Student: What is the starting design, and how does it sit on its target?

The target, a regulator from Gammaproteobacteria: MKNDIGQRLREERERLGLSQVAMSDIGGVKKLTQLRYEKGDSFPDAAYLSALSRFGLDVQYVVLGIHSPENL

The starting antibody Fv: VH: QVQLVQSGAEVKKPGASVKVSCKASGYIFLKDHISWVRQAPGQGIEWMGWIILLNGETNYAQKVQGRVTMTTDRSTSTAYMDLRSLRSDDTAVYYCARLNTYPSPSGSSSYYEAVWGQGTTVTVSS VL: DVVMTQSPLSLPVTLGQPASISCRSSQSLVLDDGSIQLNWFQQRPGQSPRRLIYKVSNRDSGVPDRFSGSGSGTDFTLKISRVEAEDVGFYYCMQYQEFTATFGGGTKVEIK

Modelled complex:
Amino acid sequence: MKNDIGQRLREERERLGLSQVAMSDIGGVKKLTQLRYEKGDSFPDAAYLSALSRFGLDVQYVVLGIHSPENL
Amino acid sequence: QVQLVQSGAEVKKPGASVKVSCKASGYIFLKDHISWVRQAPGQGIEWMGWIILLNGETNYAQKVQGRVTMTTDRSTSTAYMDLRSLRSDDTAVYYCARLNTYPSPSGSSSYYEAVWGQGTTVTVSS
Amino acid sequence: DVVMTQSPLSLPVTLGQPASISCRSSQSLVLDDGSIQLNWFQQRPGQSPRRLIYKVSNRDSGVPDRFSGSGSGTDFTLKISRVEAEDVGFYYCMQYQEFTATFGGGTKVEIK
Repeated sequence: MKNDIGQRLREERERLGLSQVAMSDIGGVKKLTQLRYEKGDSFPDAAYLSALSRFGLDVQYVVLGIHSPENL
Repeated sequence: QVQLVQSGAEVKKPGASVKVSCKASGYIFLKDHISWVRQAPGQGIEWMGWIILLNGETNYAQKVQGRVTMTTDRSTSTAYMDLRSLRSDDTAVYYCARLNTYPSPSGSSSYYEAVWGQGTTVTVSS
Repeated sequence: DVVMTQSPLSLPVTLGQPASISCRSSQSLVLDDGSIQLNWFQQRPGQSPRRLIYKVSNRDSGVPDRFSGSGSGTDFTLKISRVEAEDVGFYYCMQYQEFTATFGGGTKVEIK
């Protein structure tokens, strides 16, 4: 459970090409908070997820472990 | 299997515009950054920017900022790159590509394959 | 801006012999979690590029094990242990950070 969300958040950060500090800045949190998210010690709120979604974060994948459907 | 299929070759005069299309087919990740790059004859690869298919968000390379517009048509899964005020040094093969994708231990690795379109030759000459 | 410098520009190789291509970045590519997003692409004559190596040393699916990548910090290397005729073409390193991709200038591998 903790590892699932935190690990998928880290995977998405790598896919987007972001450092932890850069992702935390976009999400409106401190880098220490970003570290805690990726470890599964705390969880991103809706505002964080909404901000990152603009730049390609797959919120459904992070939260549910299910990639967003494609329409092809 | 994801494919990126581009529109055909273009011949343009200086000062004109060109619009290249890139249609994604197969299973695609709508949140991906679809990059545009170009390669002048006998030269290396120059990154021009990316666009997200789902929401149209863009990030342009500084060198082409102001002359490029990237758009999407989500209903046809197509990305577009429009380059204006063409010069002879814009002659190149233009590619769309998924560049920064990595296999994931948590998900299907086939979603994360690097994919390049076949290229679109744009020739700018008097 | 990260500048990626490759050497050599041209690499003539005898079939069956090793080849080594260098890529140097103008700044460290090590992110604050220790990861490095340095990739290698191959472009055969008349074809689109394809990825060979991701994250410094991981071979992409279907890439023969004669290709290997290594390095850290600012210095990275692609090696071909035994060059085959099909390896002729251009090779590019690419880094991806801060939403931005930067390619090296390329190395032409050809059979002498």

Tutor: Nothing here has been made or tested; structures and outcomes alike are computed. Numbering is sequential along each chain, and residues without VH or VL are the target's. The VH loops reach Glu11, Glu14, Arg15, the stretch from Ser53 to Asp58, and the tail around His67. The VL loops cover Arg13 to Val21, along with Ile26, Lys31 and Phe55.

Student: True or false: VL D33E with VL F99I weakens binding.

Tutor: True, predicted binding is much weaker. VL Glu33 keeps the salt bridge to Arg13, loses the one to Arg10, and lies near Glu38 as well as Glu14, both like charges. VL Ile99 still touches Leu18 and Phe55 but leaves Leu16 and Ile26. Either mutation could be responsible.

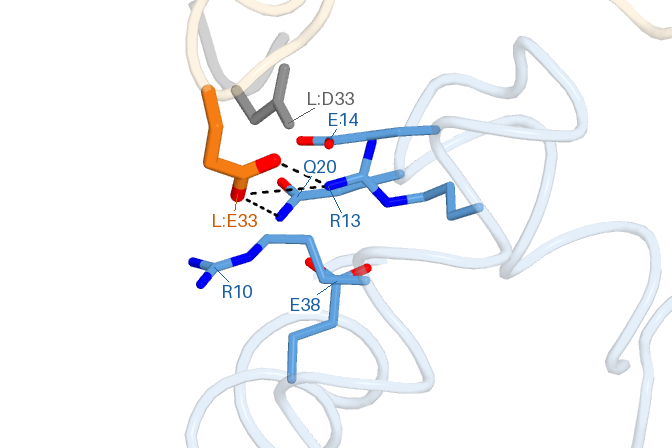
VL D33E near Arg10, Arg13, Glu14 and Glu38, with the old side chain gray, the new one orange and target residues blue. These views use one predicted model apiece and draw its polar contacts as dashes; the description keeps to bonds found in a majority of the models.

Student: Say whether VL D32S plus VL Y96I raises binding.

Tutor: It doesn't; predicted binding falls sharply, and the variant has no reliable placement. In the parent sequence, VL Asp32 pairs with Lys31 and hydrogen-bonds to the backbone of Gln20 and Val21, while VL Tyr96 rests on Leu16 and Gly17. This pair alone cannot tell us which matters more.

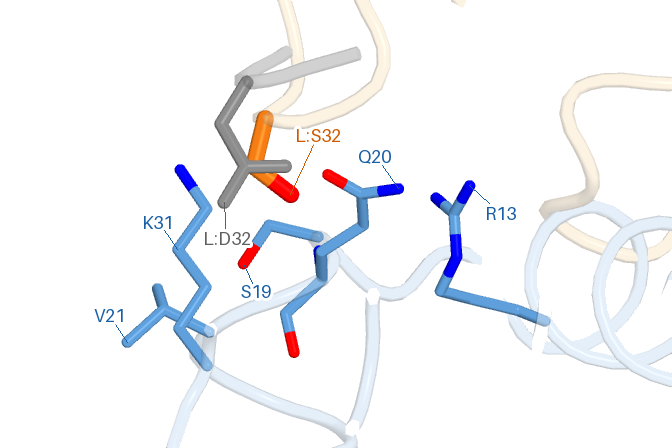
VL D32S near Gln20, Val21 and Lys31, overlaid on the parent sequence's pose.

Student: With VH S104G and VL D32N, does the variant hold on as well as before?

Tutor: No, it is predicted to hold far less well, again without a trustworthy pose. Glycine lacks the hydroxyl that VH Ser104 offers Glu11, and asparagine keeps the shape of VL Asp32 but not the charge that attracts Lys31. Both losses may count.

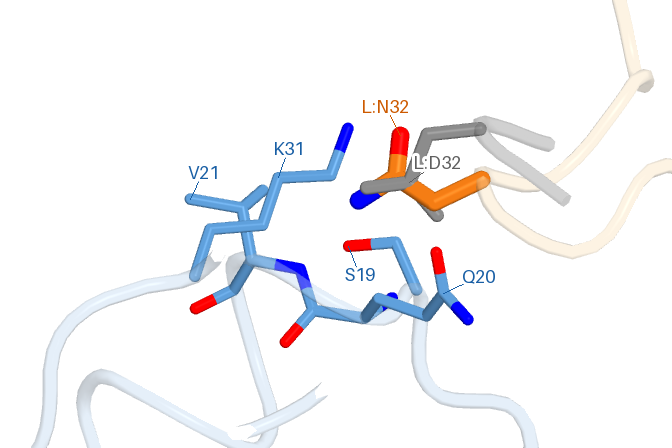
VL D32N near Ser19, Gln20, Val21 and Lys31, overlaid on the parent sequence's pose.

Student: Does VH I52F make the binder stickier?

Tutor: No, less sticky in the model. VH Ile52 lies against Phe55, whereas the phenylalanine meets Gly56 instead, and nearby VH His33 loses its packing with Leu16. The ring seems too bulky here.

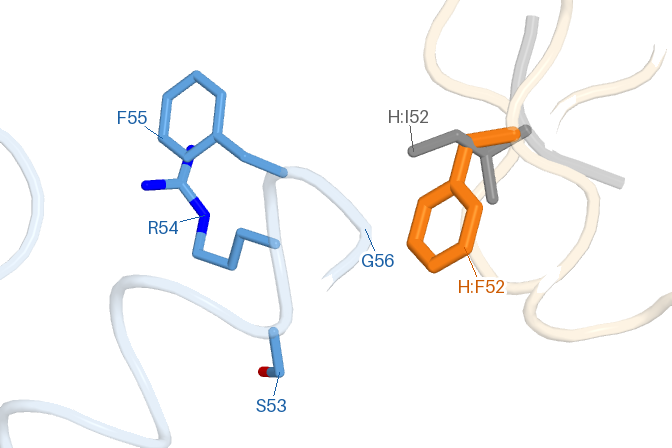
VH I52F beside Phe55 and Gly56.

Student: True or false: VH S106Y makes it a weaker binder.

Tutor: False; predicted binding barely shifts. The tyrosine gives up a hydrogen bond to Glu11, makes one to Gln7, and touches Asp4, Gln7 and Tyr61. The gains may simply offset the loss, and the parent sequence stays.

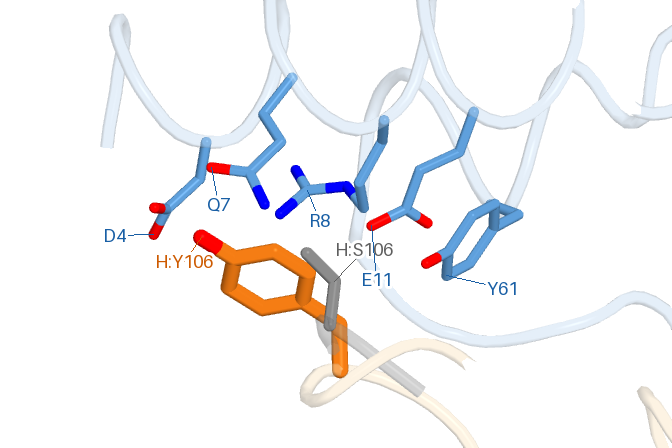
VH S106Y among Asp4, Gln7, Glu11 and Tyr61.

Student: Say whether VL D32Q improves binding.

Tutor: It doesn't; computed binding drops steeply, with no dependable pose. This time VL Asp32 changes alone. Glutamine is longer and neutral, so it probably cannot both fit against the backbone of Gln20 and Val21 and satisfy Lys31.

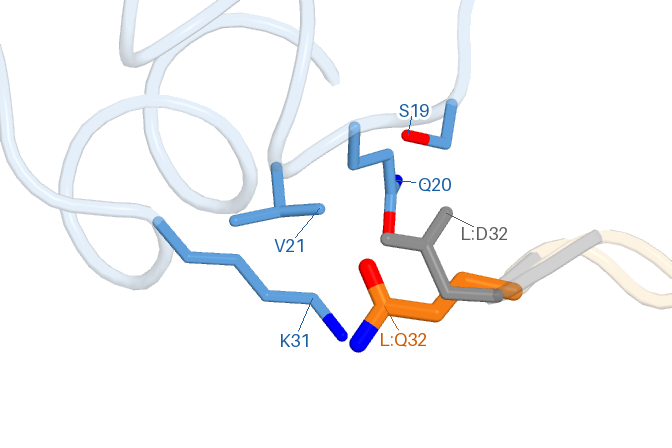
VL D32Q near Gln20, Val21 and Lys31, overlaid on the parent sequence's pose.

Student: Does the VH F29T variant keep its hold?

Tutor: Yes, and it is predicted to hold better, so it becomes the parent sequence. VH Phe29 packs against Asp58 and His67, while threonine only grazes the tail from His67 to Glu70. The contacts don't explain the gain, though a small polar residue may suit these polar neighbors.

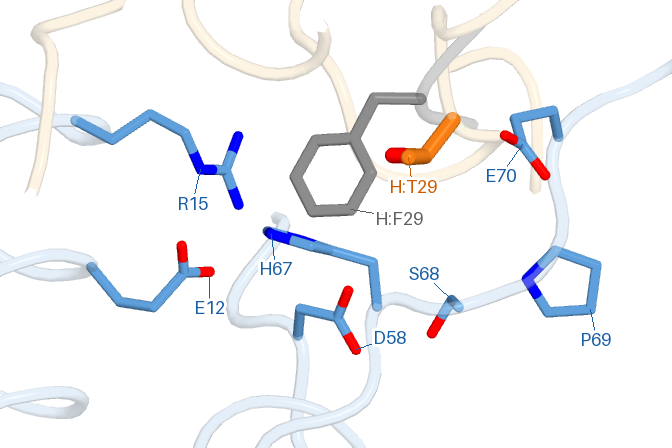
VH F29T near Asp58 and the tail from His67 to Glu70.

Student: Is the binder stickier with VH S106M?

Tutor: No, about equally sticky by prediction, and the mutation is not kept. VH Ser106 now only brushes Glu11 and Tyr61, and methionine finds no lasting partner. Taken with the tyrosine result, this suggests the position contributes little.

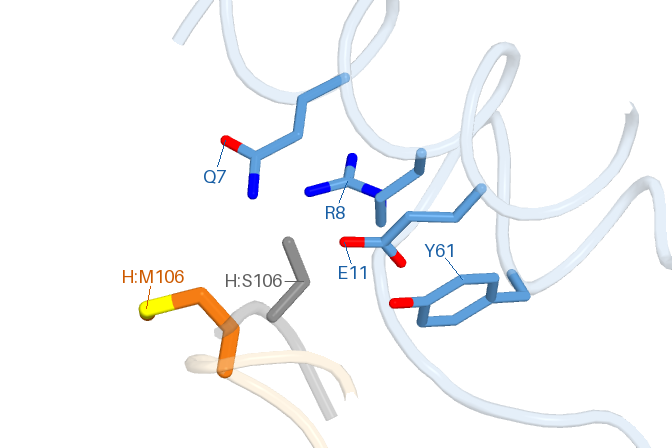
VH S106M near Glu11 and Tyr61.

Student: True or false: VH S104R together with VL L31F weakens binding.

Tutor: False, predicted binding strengthens, and both join the parent sequence. VH Arg104 replaces serine's hydrogen bond to Glu11 with a salt bridge and packing. VL Phe31 lies along Gly17, Leu18 and Ser19, a stretch the leucine hardly reaches. Pairing charges and covering more surface are both plausible benefits, but their shares can't be separated.

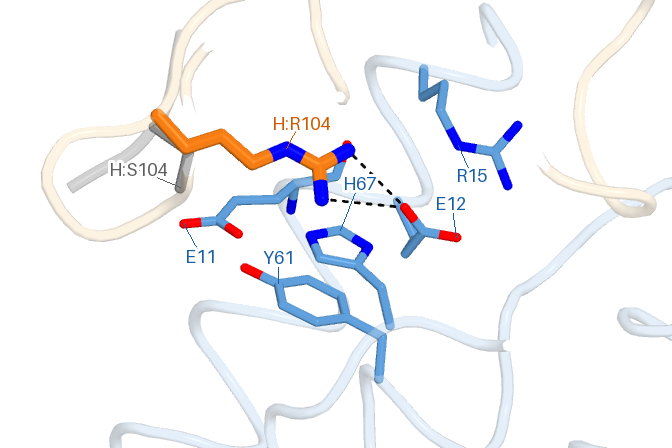
VH S104R near Glu11, Glu12 and Arg15.

Student: Say whether VL D32S by itself raises binding.

Tutor: It doesn't; modelled binding is far weaker, and no convincing pose emerges. So serine is damaging even with VL Tyr96 intact. Short and uncharged, it presumably cannot replace the carboxylate's links to Lys31 and the target backbone.

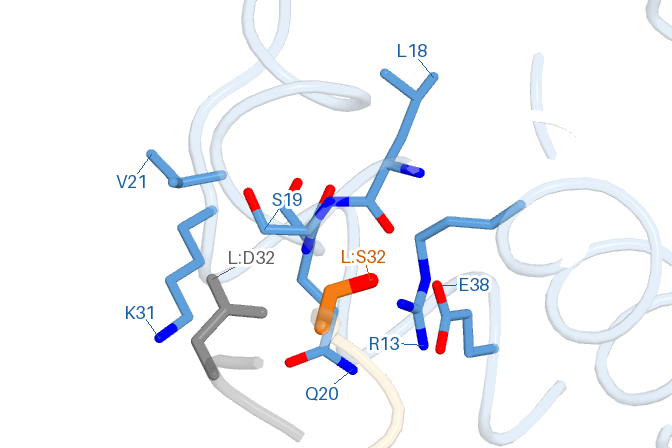
VL D32S near Ser19, Gln20, Val21 and Lys31, overlaid on the parent sequence's pose.

Student: Does the VL F99L variant hold on as well as its parent sequence?

Tutor: No, its predicted hold is weaker. Leucine keeps Leu16, Leu18 and Phe55 but, like isoleucine earlier, misses Ile26. This hydrophobic patch seems to need the ring's reach.

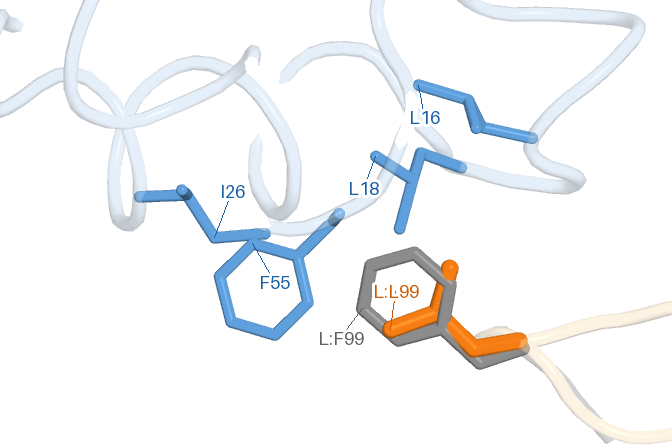
VL F99L against Leu16, Leu18, Ile26 and Phe55.

Student: Does VH Y112R make it stickier?

Tutor: No, it is expected to be less sticky. Arginine keeps the hydrogen bond to His67 and gains a salt bridge with Asp58, but brings its positive charge up against Arg15. Both it and VH Tyr111 stop packing on His67. Repulsion and lost packing probably outweigh the new bridge.

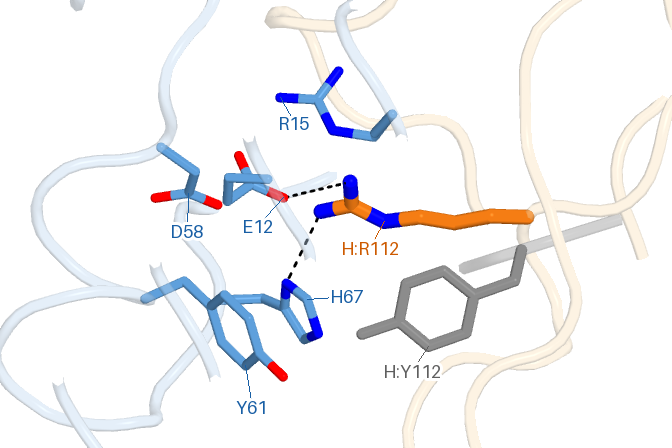
VH Y112R among Arg15, Asp58 and His67.

Student: True or false: VH K31S lowers binding.

Tutor: False; computed binding hardly moves, and the lysine stays. In this parent sequence, VH Lys31 leans on Asp58 without forming a salt bridge. Serine touches both Asp58 and Gly56, so the positive charge appears dispensable.

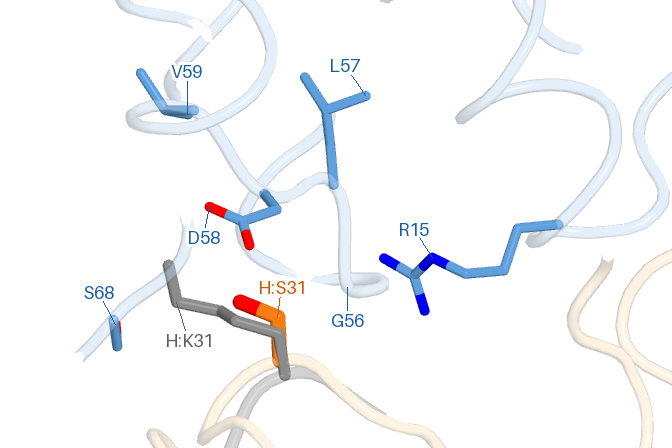
VH K31S beside Gly56 and Asp58.

Student: Say whether VL D32Y strengthens binding.

Tutor: It doesn't; predicted binding falls a long way, and the binder has no credible placement. Tyrosine is bulky and offers Lys31 no negative charge. Small, medium and large neutral residues all fare badly here, which points to the carboxylate as the feature that matters.

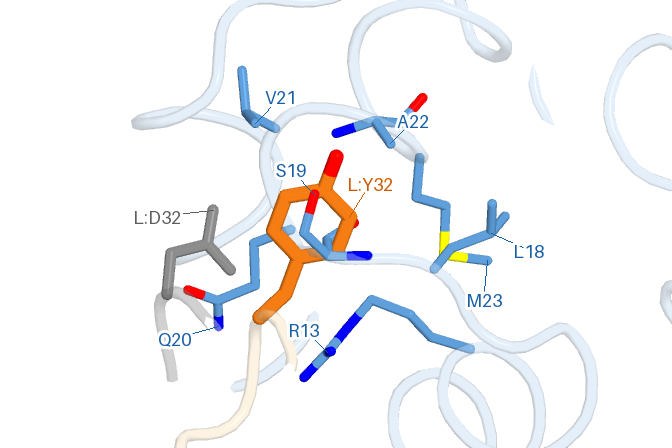
VL D32Y near Ser19, Gln20 and Val21, overlaid on the parent sequence's pose.

Student: Does the VH N100G variant hold on as well as before?

Tutor: No, the predicted hold is much poorer. VH Asn100 hydrogen-bonds to the backbone of Arg15, while glycine makes no stable contact. Besides losing that bond, glycine may loosen the CDR-H3 loop.

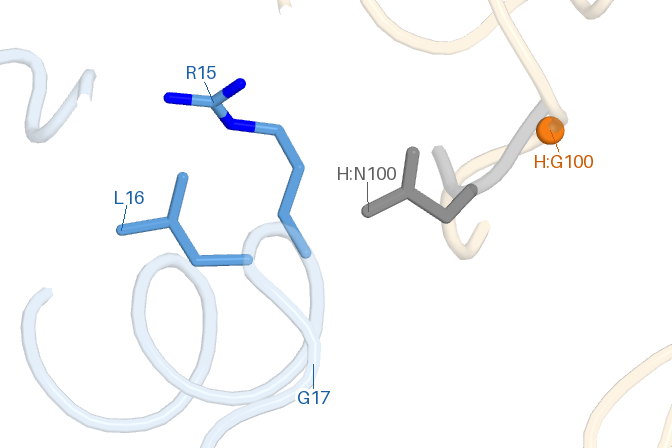
VH N100G near Arg15, Leu16 and Gly17.

Student: Do VH H33Y and VH E57W make the binder stickier?

Tutor: No, less sticky in the prediction. VH Tyr33 keeps histidine's contact with Leu16 and its hydrogen bond to the Phe55 backbone, and adds packing on Phe55. VH Trp57 still touches Phe55 but loses glutamate's salt bridge and packing with Arg54. That loss is a likely cause, though neither mutation is seen alone.

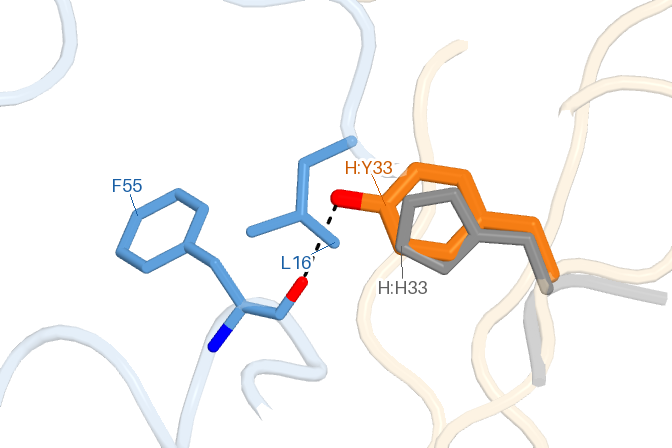
VH H33Y beside Leu16 and Phe55.

Student: True or false: VH L30G makes it a weaker binder.

Tutor: False, it is predicted to bind more strongly, and the mutation is kept. VH Leu30 by now only skims Pro69 and Asn71, and glycine just skims Pro69. No new contact accounts for the gain; perhaps the loop settles more easily beside the tail.

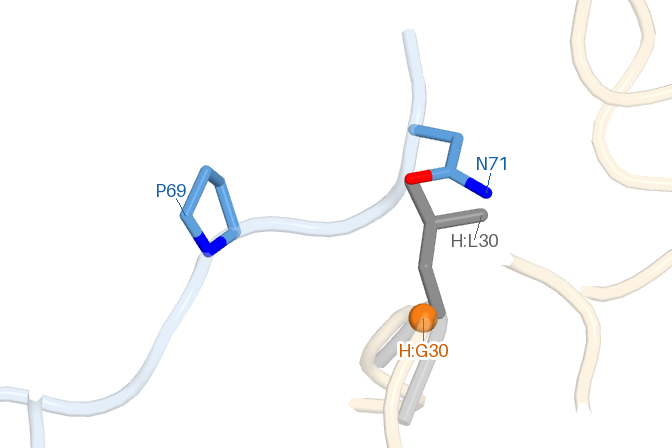
VH L30G near Pro69 and Asn71.

Student: Which design comes out best overall?

Tutor: The one carrying VH F29T, VH L30G, VH S104R and VL L31F. Its predicted binding is far better than at the start, and its interface is modelled with confidence. Here VH Thr29 rests on Ser68, and VH Arg104 pairs with both Glu11 and Glu12, despite lying near Arg15.

Its sequence: VH: QVQLVQSGAEVKKPGASVKVSCKASGYITGKDHISWVRQAPGQGIEWMGWIILLNGETNYAQKVQGRVTMTTDRSTSTAYMDLRSLRSDDTAVYYCARLNTYPRPSGSSSYYEAVWGQGTTVTVSS VL: DVVMTQSPLSLPVTLGQPASISCRSSQSLVFDDGSIQLNWFQQRPGQSPRRLIYKVSNRDSGVPDRFSGSGSGTDFTLKISRVEAEDVGFYYCMQYQEFTATFGGGTKVEIK

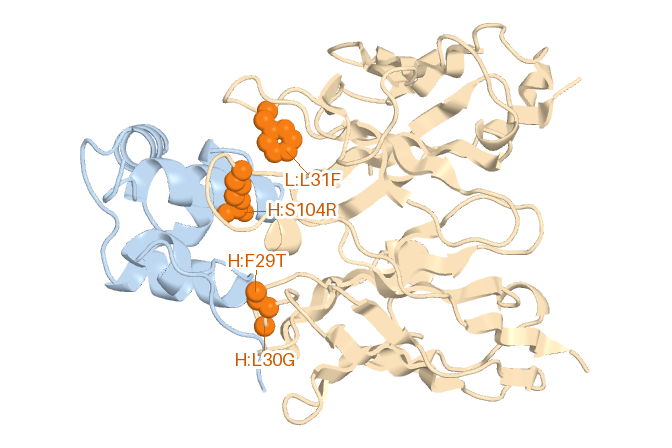
The whole final complex, with the target pale blue, the binder pale orange and side chains that differ from the start as orange spheres.

Student: So what does this target want from a binder?

Tutor: Above all, the predictions favor VL Asp32, facing Lys31 and the backbone of Gln20 and Val21, and VH Asn100, bonding to the backbone around Arg15. They favor VL Phe99 on the hydrophobic patch that includes Ile26, a compact VH Ile52 against Phe55, and VH Tyr112 on His67. They also prefer small residues at VH 29 and 30, beside the tail, while VH 31 and 106 look tolerant.

On the evidence of paired mutations only, they favor VH Arg104 by Glu11 with VL Phe31 along Gly17 to Ser19, and keeping VH Glu57 opposite Arg54. They argue against a neutral residue at VL 32, glycine at VH 100, a smaller side chain at VL 99, a ring at VH 52, and a positive charge at VH 112.